The target was an EF-hand domain-containing protein from Pseudomonadota, possibly a single domain of the full protein.

Target sequence: MYSKVDLAMDLERTLARGFDVFRISKVVFDIYQDHGLEITASMDQVLLTLMAMEEGKEFELTESEFLALISKVKAM

The site was mostly helical, with a short loop, and mixed nonpolar patches with acidic side chains. The binder was a nanobody (VHH) of 116 residues.

Starting design: QLQLVESGGGLVQAGGSMRLSCAASGSISNYYMGWHRQAPGKQRELVAAIFLGYTVYDDSVKGRFTISRDNTKNTVYLQMNSLKVEDTAVYYCARLRPVSYEAEYWGQGTQVTVSS

The predicted pose of the binder on its target:
Amino acid sequence: MYSKVDLAMDLERTLARGFDVFRISKVVFDIYQDHGLEITASMDQVLLTLMAMEEGKEFELTESEFLALISKVKAM
Amino acid sequence: QLQLVESGGGLVQAGGSMRLSCAASGSISNYYMGWHRQAPGKQRELVAAIFLGYTVYDDSVKGRFTISRDNTKNTVYLQMNSLKVEDTAVYYCARLRPVSYEAEYWGQGTQVTVSS
């Protein structure tokens, strides 16, 4: 049972190691691989937003936007 | 440089329907896209956003407006039903930041006037 709390903790743990697009992308991939059948629509939107950052720099969130996204996950 | 051109606005009676279109000069498939509106004397405010298959609506339009996109035509649509006088505004198509939905680019706008 992978919950929004677990998602928020995984994202916070990744940020604690420093803001890094490649590291975030790896975490997103692992979440899908390990928990894909448990991902809700709202969690999927968050994860897809983060995966889109691989498409180019214009898709990259700033660190402040990433923090805001984590807060949004906690409030879901 | 991305260009966004809105069309479909005009005068409509309250209770009526109208469909807005937004043609983009380039691919929109991986972007947050949406509509803001600005009523007379007010600030621009988000109306609707779309990302892939996920949509967000302002509470005042939920159930009445539908945002959609056609990535093969690089076009975003706003179907507006059950229009009210308070929907009167200039409607702007926009490419939006994720999370905040602030506009990075927006078009010239199209006037929608709802008469009673």
């Amino acid at each position: 049972m992978y919950s929004k709390v677990d998602l928020a903790m995984d994202l916070e743990r990744t940020l604690a190691r420093g803001f890094d697009v490649f590291r975030i992308s790896k975490v997103v991939f692992d979440i899908y691989q390990d928990h894909g059948l448990e991902i809700t629509a709202s969690m999927d939107q968050v994860l897809l937003t983060l995966m889109a950052m691989e498409e180019g720099k214009e898709f990259e969130l700033t660190e402040s936007e990433f923090l805001a996204l984590i807060s949004k996950v906690k409030a879901m | 440089q991305l260009q966004l051109v809105e069309s479909g606005g005009g005068l409509v009676q309250a209770g009526g329907s109208m469909r807005l279109s937004c043609a983009a000069s380039g691919s929109i498939s991986n972007y947050y896209m949406g509509w803001h509106r600005q009523a007379p004397g007010k600030q621009r405010e988000l109306v609707a956003a779309i990302f892939l298959g996920y949509t967000v609506y302002d509470d005042s339009v939920k159930g009445r407006f539908t945002i959609s996109r056609d990535n093969t035509k690089n076009t975003v649509y706003l179907q507006m039903n059950s229009l009210k006088v308070e929907d009167t505004a200039v409607y702007y198509c926009a490419r939006l930041r994720p999370v905040s939905y602030e506009a990075e680019y927006w078009g010239q706008g199209t006037q929608v006037t709802v008469s009673s």

All structures and binding outcomes described here were computed by a model, and none was measured. Numbering is sequential along each chain and follows no antibody scheme.

At the start, the binder's CDR1 laid N30 and Y31 against target F59, while Y31 hydrogen-bonded to E58 and Y32 to Q45 and T49. In CDR2, F51 and L52 shared target L48, and Y54 lay along A41, D44 and Q45. In CDR3, R97 paired with target E65, P98 rested on T49 and L61, and V99 met A68 and L69. Each candidate was made from the running best, initially this design, and every edit was to the binder.

Binding was first examined for Y31D with F51L, and the predicted result was a large loss relative to the running best. Y31 had covered target E58 and F59, and F51 had covered L48 and T49. The candidate had no reliable pose. Both rings were gone, and the aspartate may also have been repelled by E58.

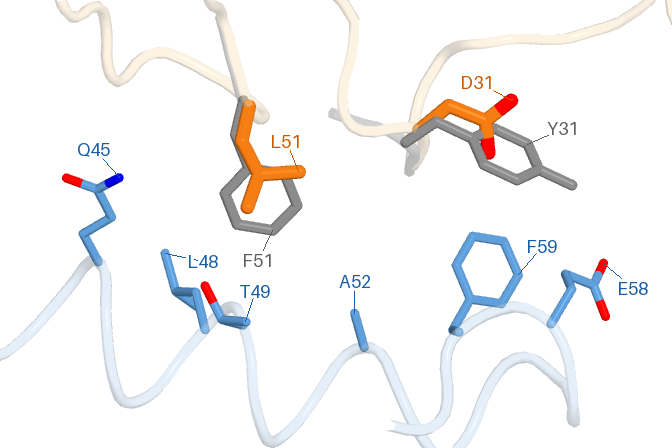
Y31D and F51L are overlaid on the earlier pose near target L48, T49, E58 and F59, with old side chains gray, new ones orange and target residues blue. Dashes in these pictures mark polar contacts in a single prediction; the description keeps to bonds found in a majority of the models.

The model suggested that F51S with R97A greatly loosened binding. R97 had formed a salt bridge with target E65 and hydrogen bonds to the backbone of E58 and E60. An alanine side chain could supply neither, and serine offered little to replace the F51 ring. Either loss could explain why no convincing complex emerged.

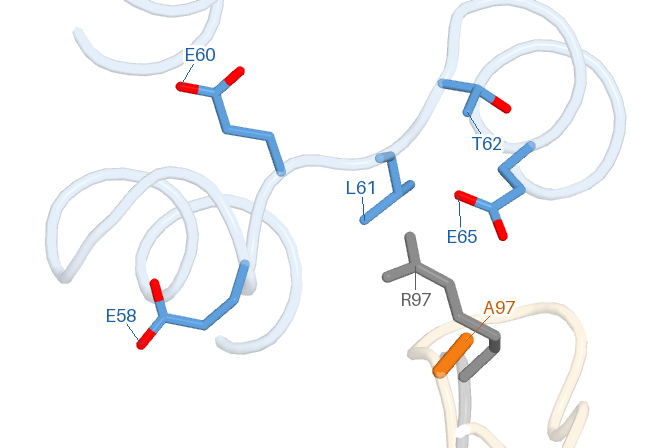
R97A is overlaid on the earlier pose near target E58, E60 and E65.

Put simply, L52G with V99L was predicted to make the binder stick far less tightly. Glycine removed the side chain that had rested on target L48, while leucine added bulk where V99 met A68 and L69. With the binder's placement uncertain, a gap at one spot and crowding at the other were only possibilities.

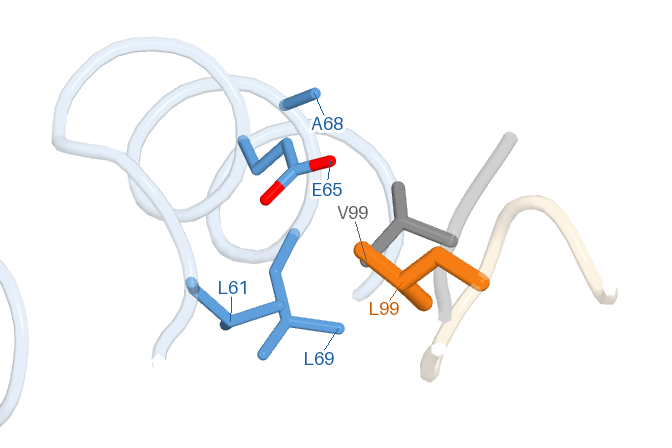
V99L is shown with target L61, E65, A68 and L69.

For Y31H with P98M, computed binding fell far below the running best. Histidine shortened the ring that had reached target E58 and F59. Methionine replaced a proline seated on T49 and L61, perhaps also freeing the CDR3 backbone. The model could not place this candidate with confidence.

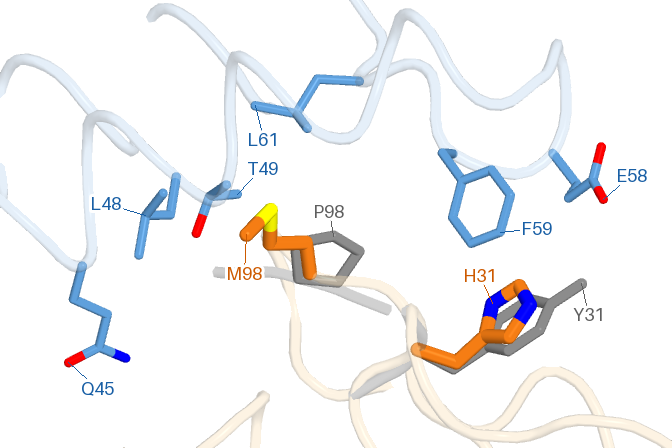
Y31H and P98M are overlaid on the earlier pose near target T49, E58, F59 and L61.

Modeling suggested that N30L with Y54L weakened binding sharply. N30 had touched target F59, and Y54 had lain across A41, D44 and Q45 with a hydrogen bond to D44. Leucine at 54 lacked both the flat ring and the hydroxyl, a plausible cost, but there was no dependable pose in which to check it.

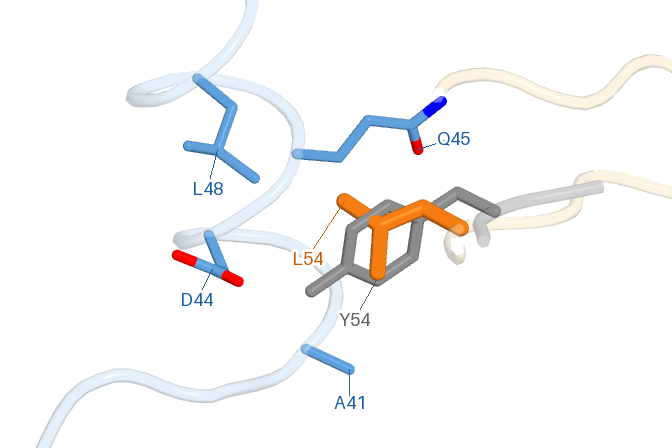
Y54L is shown with target A41, D44, Q45 and L48.

In short, L52W with V99D was expected to leave the binder holding much less tightly. Tryptophan may have been too large for the place L52 occupied against target L48, and aspartate brought a charge to the nonpolar A68 and L69, close to acidic E65. No trustworthy arrangement was found.

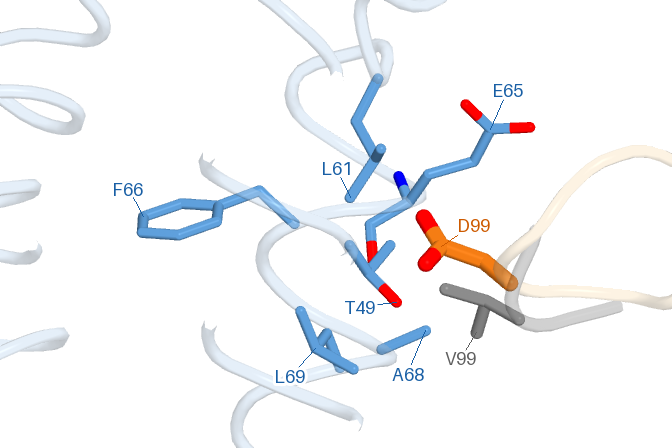
V99D is overlaid on the earlier pose near target L61, E65, A68 and L69.

When Y32F with F51L was examined, the prediction was a large loss of binding. Phenylalanine lacked the hydroxyl with which Y32 could bond to target Q45 and T49, and leucine offered less surface to L48 and T49. The pose was unresolved, and because F51L again came with a partner, its own effect stayed unknown.

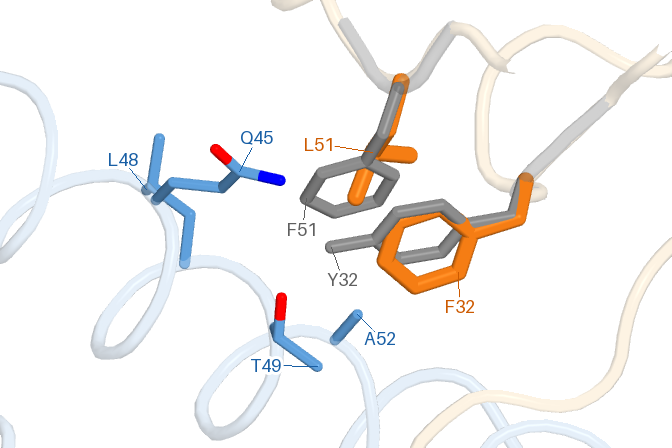
Y32F and F51L are overlaid on the earlier pose near target Q45, L48 and T49.

The modeled complex suggested that N30L with Y32V tightened binding, and both edits were carried forward. L30 kept the contact with target F59 and added E55, whereas V32 gave up the hydrogen bonds to Q45 and T49 and made no lasting contact. Binder V99 also picked up target L61, and P98 left T49. A nonpolar leucine beside the F59 ring was a plausible source of the gain, though the edits were not separated.

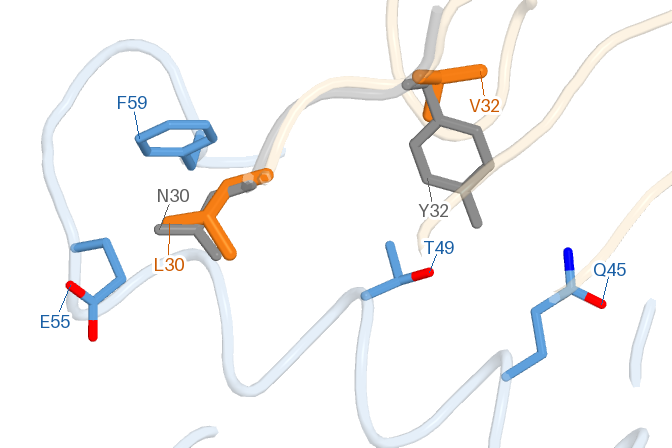
N30L and Y32V are shown with target Q45, T49, E55 and F59.

Put plainly, Y31R with Y54R was predicted to make the binder cling far more weakly. The tyrosines had hydrogen-bonded to target E58 and D44, so arginines might have seemed natural partners. Yet no credible pose resulted, suggesting that opposite charge could not stand in for the fit of both rings.

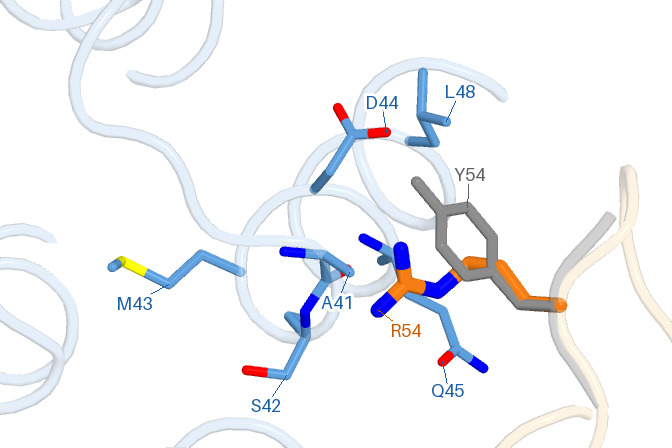
Y54R is overlaid on the earlier pose near target A41, D44 and Q45.

Binding computed for F51M with L52D showed a large loss against the running best. Both original residues had leaned on target L48. Methionine was still nonpolar but more flexible, and aspartate would have been costly to bury against a leucine. The new contacts were too uncertain to read.

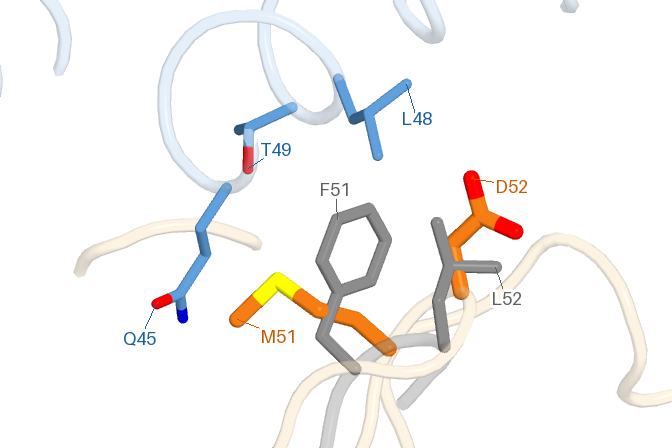
F51M and L52D are shown with target Q45, L48 and T49.

The modeled complex indicated that V56E greatly tightened binding, and this candidate became the running best. V56, in CDR2, had made no steady contact, and the glutamate only grazed target Q45. Over in CDR3, binder S100 gained a hydrogen bond and close contact with target E65. The gain belonged to this single edit, but its local contacts did not explain the size, so the effect may have been indirect.

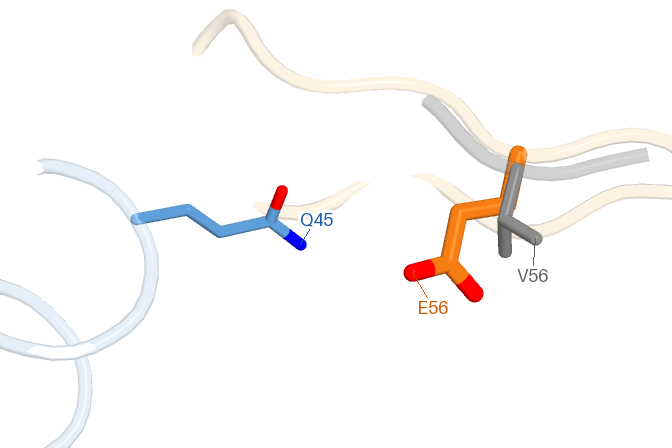
V56E is shown with target Q45.

Simply stated, F51V with S100N was expected to make the binder stick far less well. Valine probably could not span target L48 and T49 as the ring had, and asparagine may have disturbed the hydrogen bond from S100 to E65. The model settled on no clear placement.

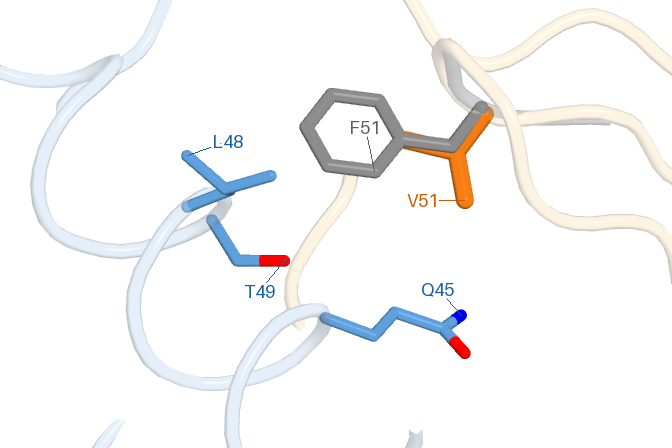
F51V is overlaid on the earlier pose near target Q45, L48 and T49.

Y31A was examined alone, and the result was a predicted loss of binding relative to the running best. Alanine lost the hydrogen bond and packing with target E58 and only brushed F59. Binder R95 came against E58, while S100 drew back from its packing on E65. This isolated the tyrosine's value, although a complex could still be modeled without it.

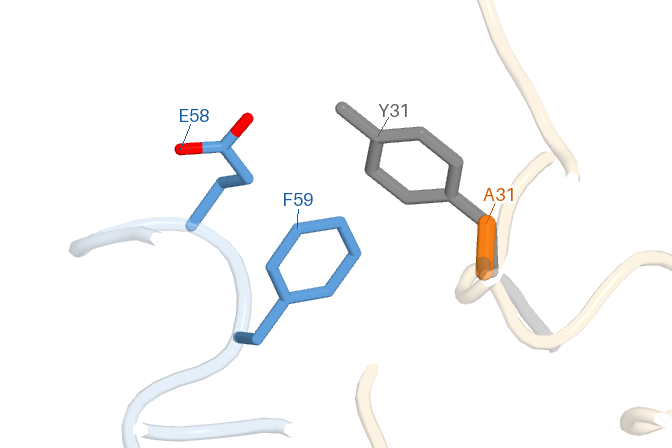
Y31A is shown with target E58 and F59.

The model suggested that L30E with P98A loosened binding by a wide margin. L30 had rested on target E55 and F59, and a glutamate there may have been repelled by E55. Alanine lacked the proline ring that had met target L61 and probably stiffened CDR3. Without a believable pose, neither explanation could be checked.

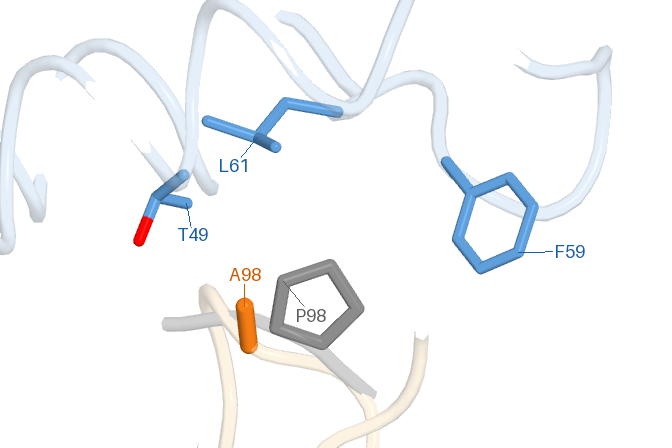
P98A is overlaid on the earlier pose near target T49, F59 and L61.

Put simply, L30Y with F51N was predicted to make the binder stick less tightly. Y30 touched the same target residues as leucine, E55 and F59. N51 gained a hydrogen bond to T49 but lost the ring's packing on L48 and T49, so a polar bond may have been poor payment for nonpolar cover.

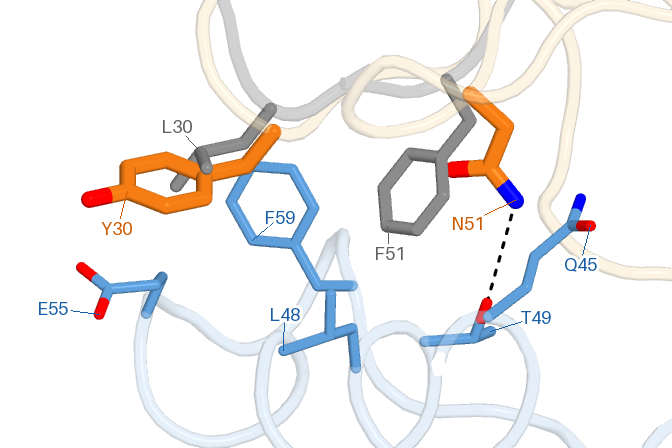
L30Y and F51N are shown with target L48, T49, E55 and F59.

Binding was next examined for F51Y with Y54L, and the computed result was a large loss. Y51 hydrogen-bonded to target T49, made a backbone hydrogen bond with Q45 and lay against both, but no longer covered L48. L54 kept contact with target A41 and Q45 while losing the packing and hydrogen bond with D44. The added bonds apparently did not make up for what was surrendered at L48 and D44.

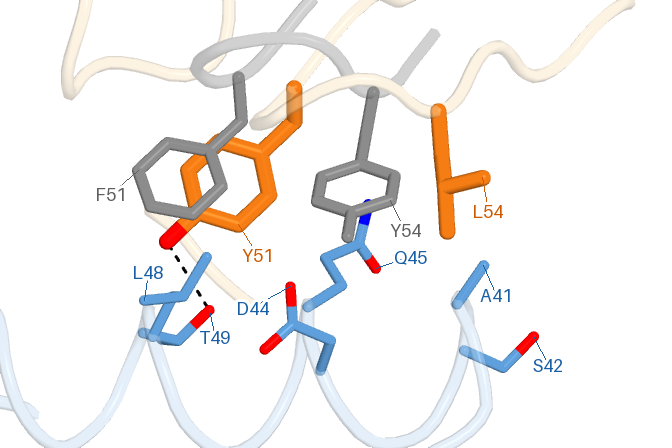
F51Y and Y54L are shown with target A41, D44, Q45, L48 and T49.

The modeled complex suggested that V32Y with S100T tightened binding, and both edits were carried forward. Where valine had made no lasting contact, the restored Y32 hydrogen-bonded to target Q45 and T49 and pressed against T49. T100 lost the serine's hydrogen bond to target E65 and only skimmed that residue. Binder P98 regained target T49, while V99 left L61 and E65. The contacts pointed toward the tyrosine as the likelier contributor, but neither edit was tested alone.

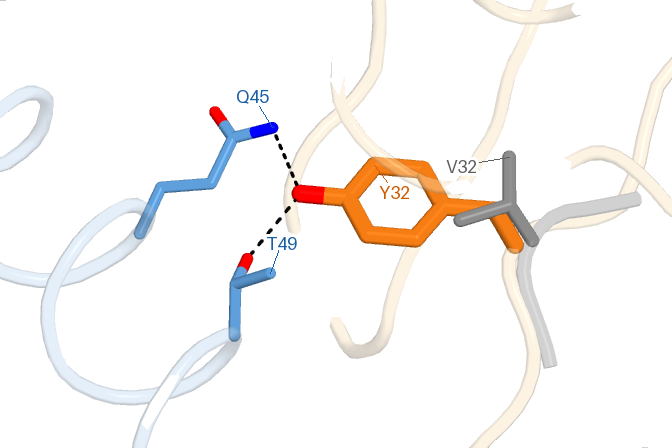
V32Y is shown with target Q45 and T49.

In short, L52V with R97E was expected to make the binder hold far less tightly. Valine shortened the side chain that had reached target L48. Glutamate reversed the charge that had paired with target E65, and its side chain could not donate hydrogen bonds to the backbone of E58 and E60. Repulsion from this acidic patch was plausible, though the model gave no reliable complex.

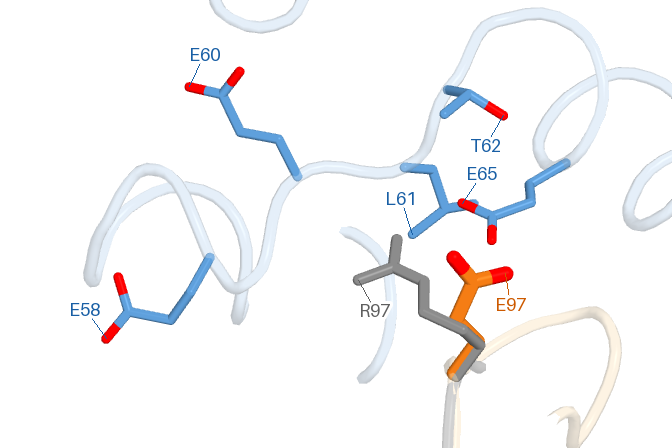
R97E is overlaid on the earlier pose near target E58, E60 and E65.

The best design overall was the candidate made with V32Y and S100T. With position 32 back to tyrosine, it differed from the start by N30L, V56E and S100T. It was predicted to bind far better than the starting design, and its interface was modeled with confidence.

Final design: QLQLVESGGGLVQAGGSMRLSCAASGSISLYYMGWHRQAPGKQRELVAAIFLGYTEYDDSVKGRFTISRDNTKNTVYLQMNSLKVEDTAVYYCARLRPVTYEAEYWGQGTQVTVSS

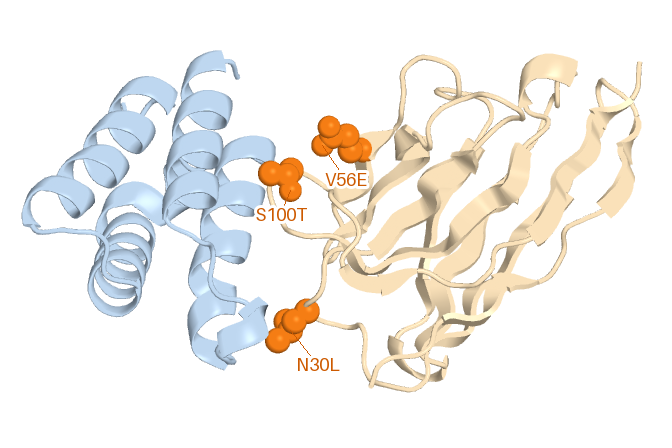
The whole final complex is shown with the target pale blue, the binder pale orange and the side chains that differ from the start as orange spheres.

The predictions favored a binder that covered this target's nonpolar patches and made specific bonds to the polar residues around them. In CDR1, that meant leucine at 30 against target E55 and F59, tyrosine at 31 over E58 and F59, and tyrosine at 32 bonding to Q45 and T49, although valine at 32 was tolerated alongside L30. In CDR2, it meant phenylalanine at 51 and leucine at 52 on target L48, tyrosine at 54 reaching D44, and glutamate at 56, whose large benefit the contacts left unexplained. In CDR3, it meant arginine at 97 for target E65 and the nearby backbone, proline at 98 on T49 and L61, and valine at 99 on A68 and L69, with a backbone hydrogen bond to K72. Position 100 accepted the small hydroxyl side chains of serine and threonine.

The predictions disfavored candidates that put acidic residues at binder positions 30, 31, 52, 97 or 99, replaced the rings at 31, 51, 54 or 98, or resized the side chains at 52 and 99. Extra hydrogen bonds did not rescue those that gave up the contact between position 51 and target L48. Only V56E and Y31A were examined alone, so the computed case was firmest for glutamate at 56 and tyrosine at 31, and the other preferences were inferred from paired edits.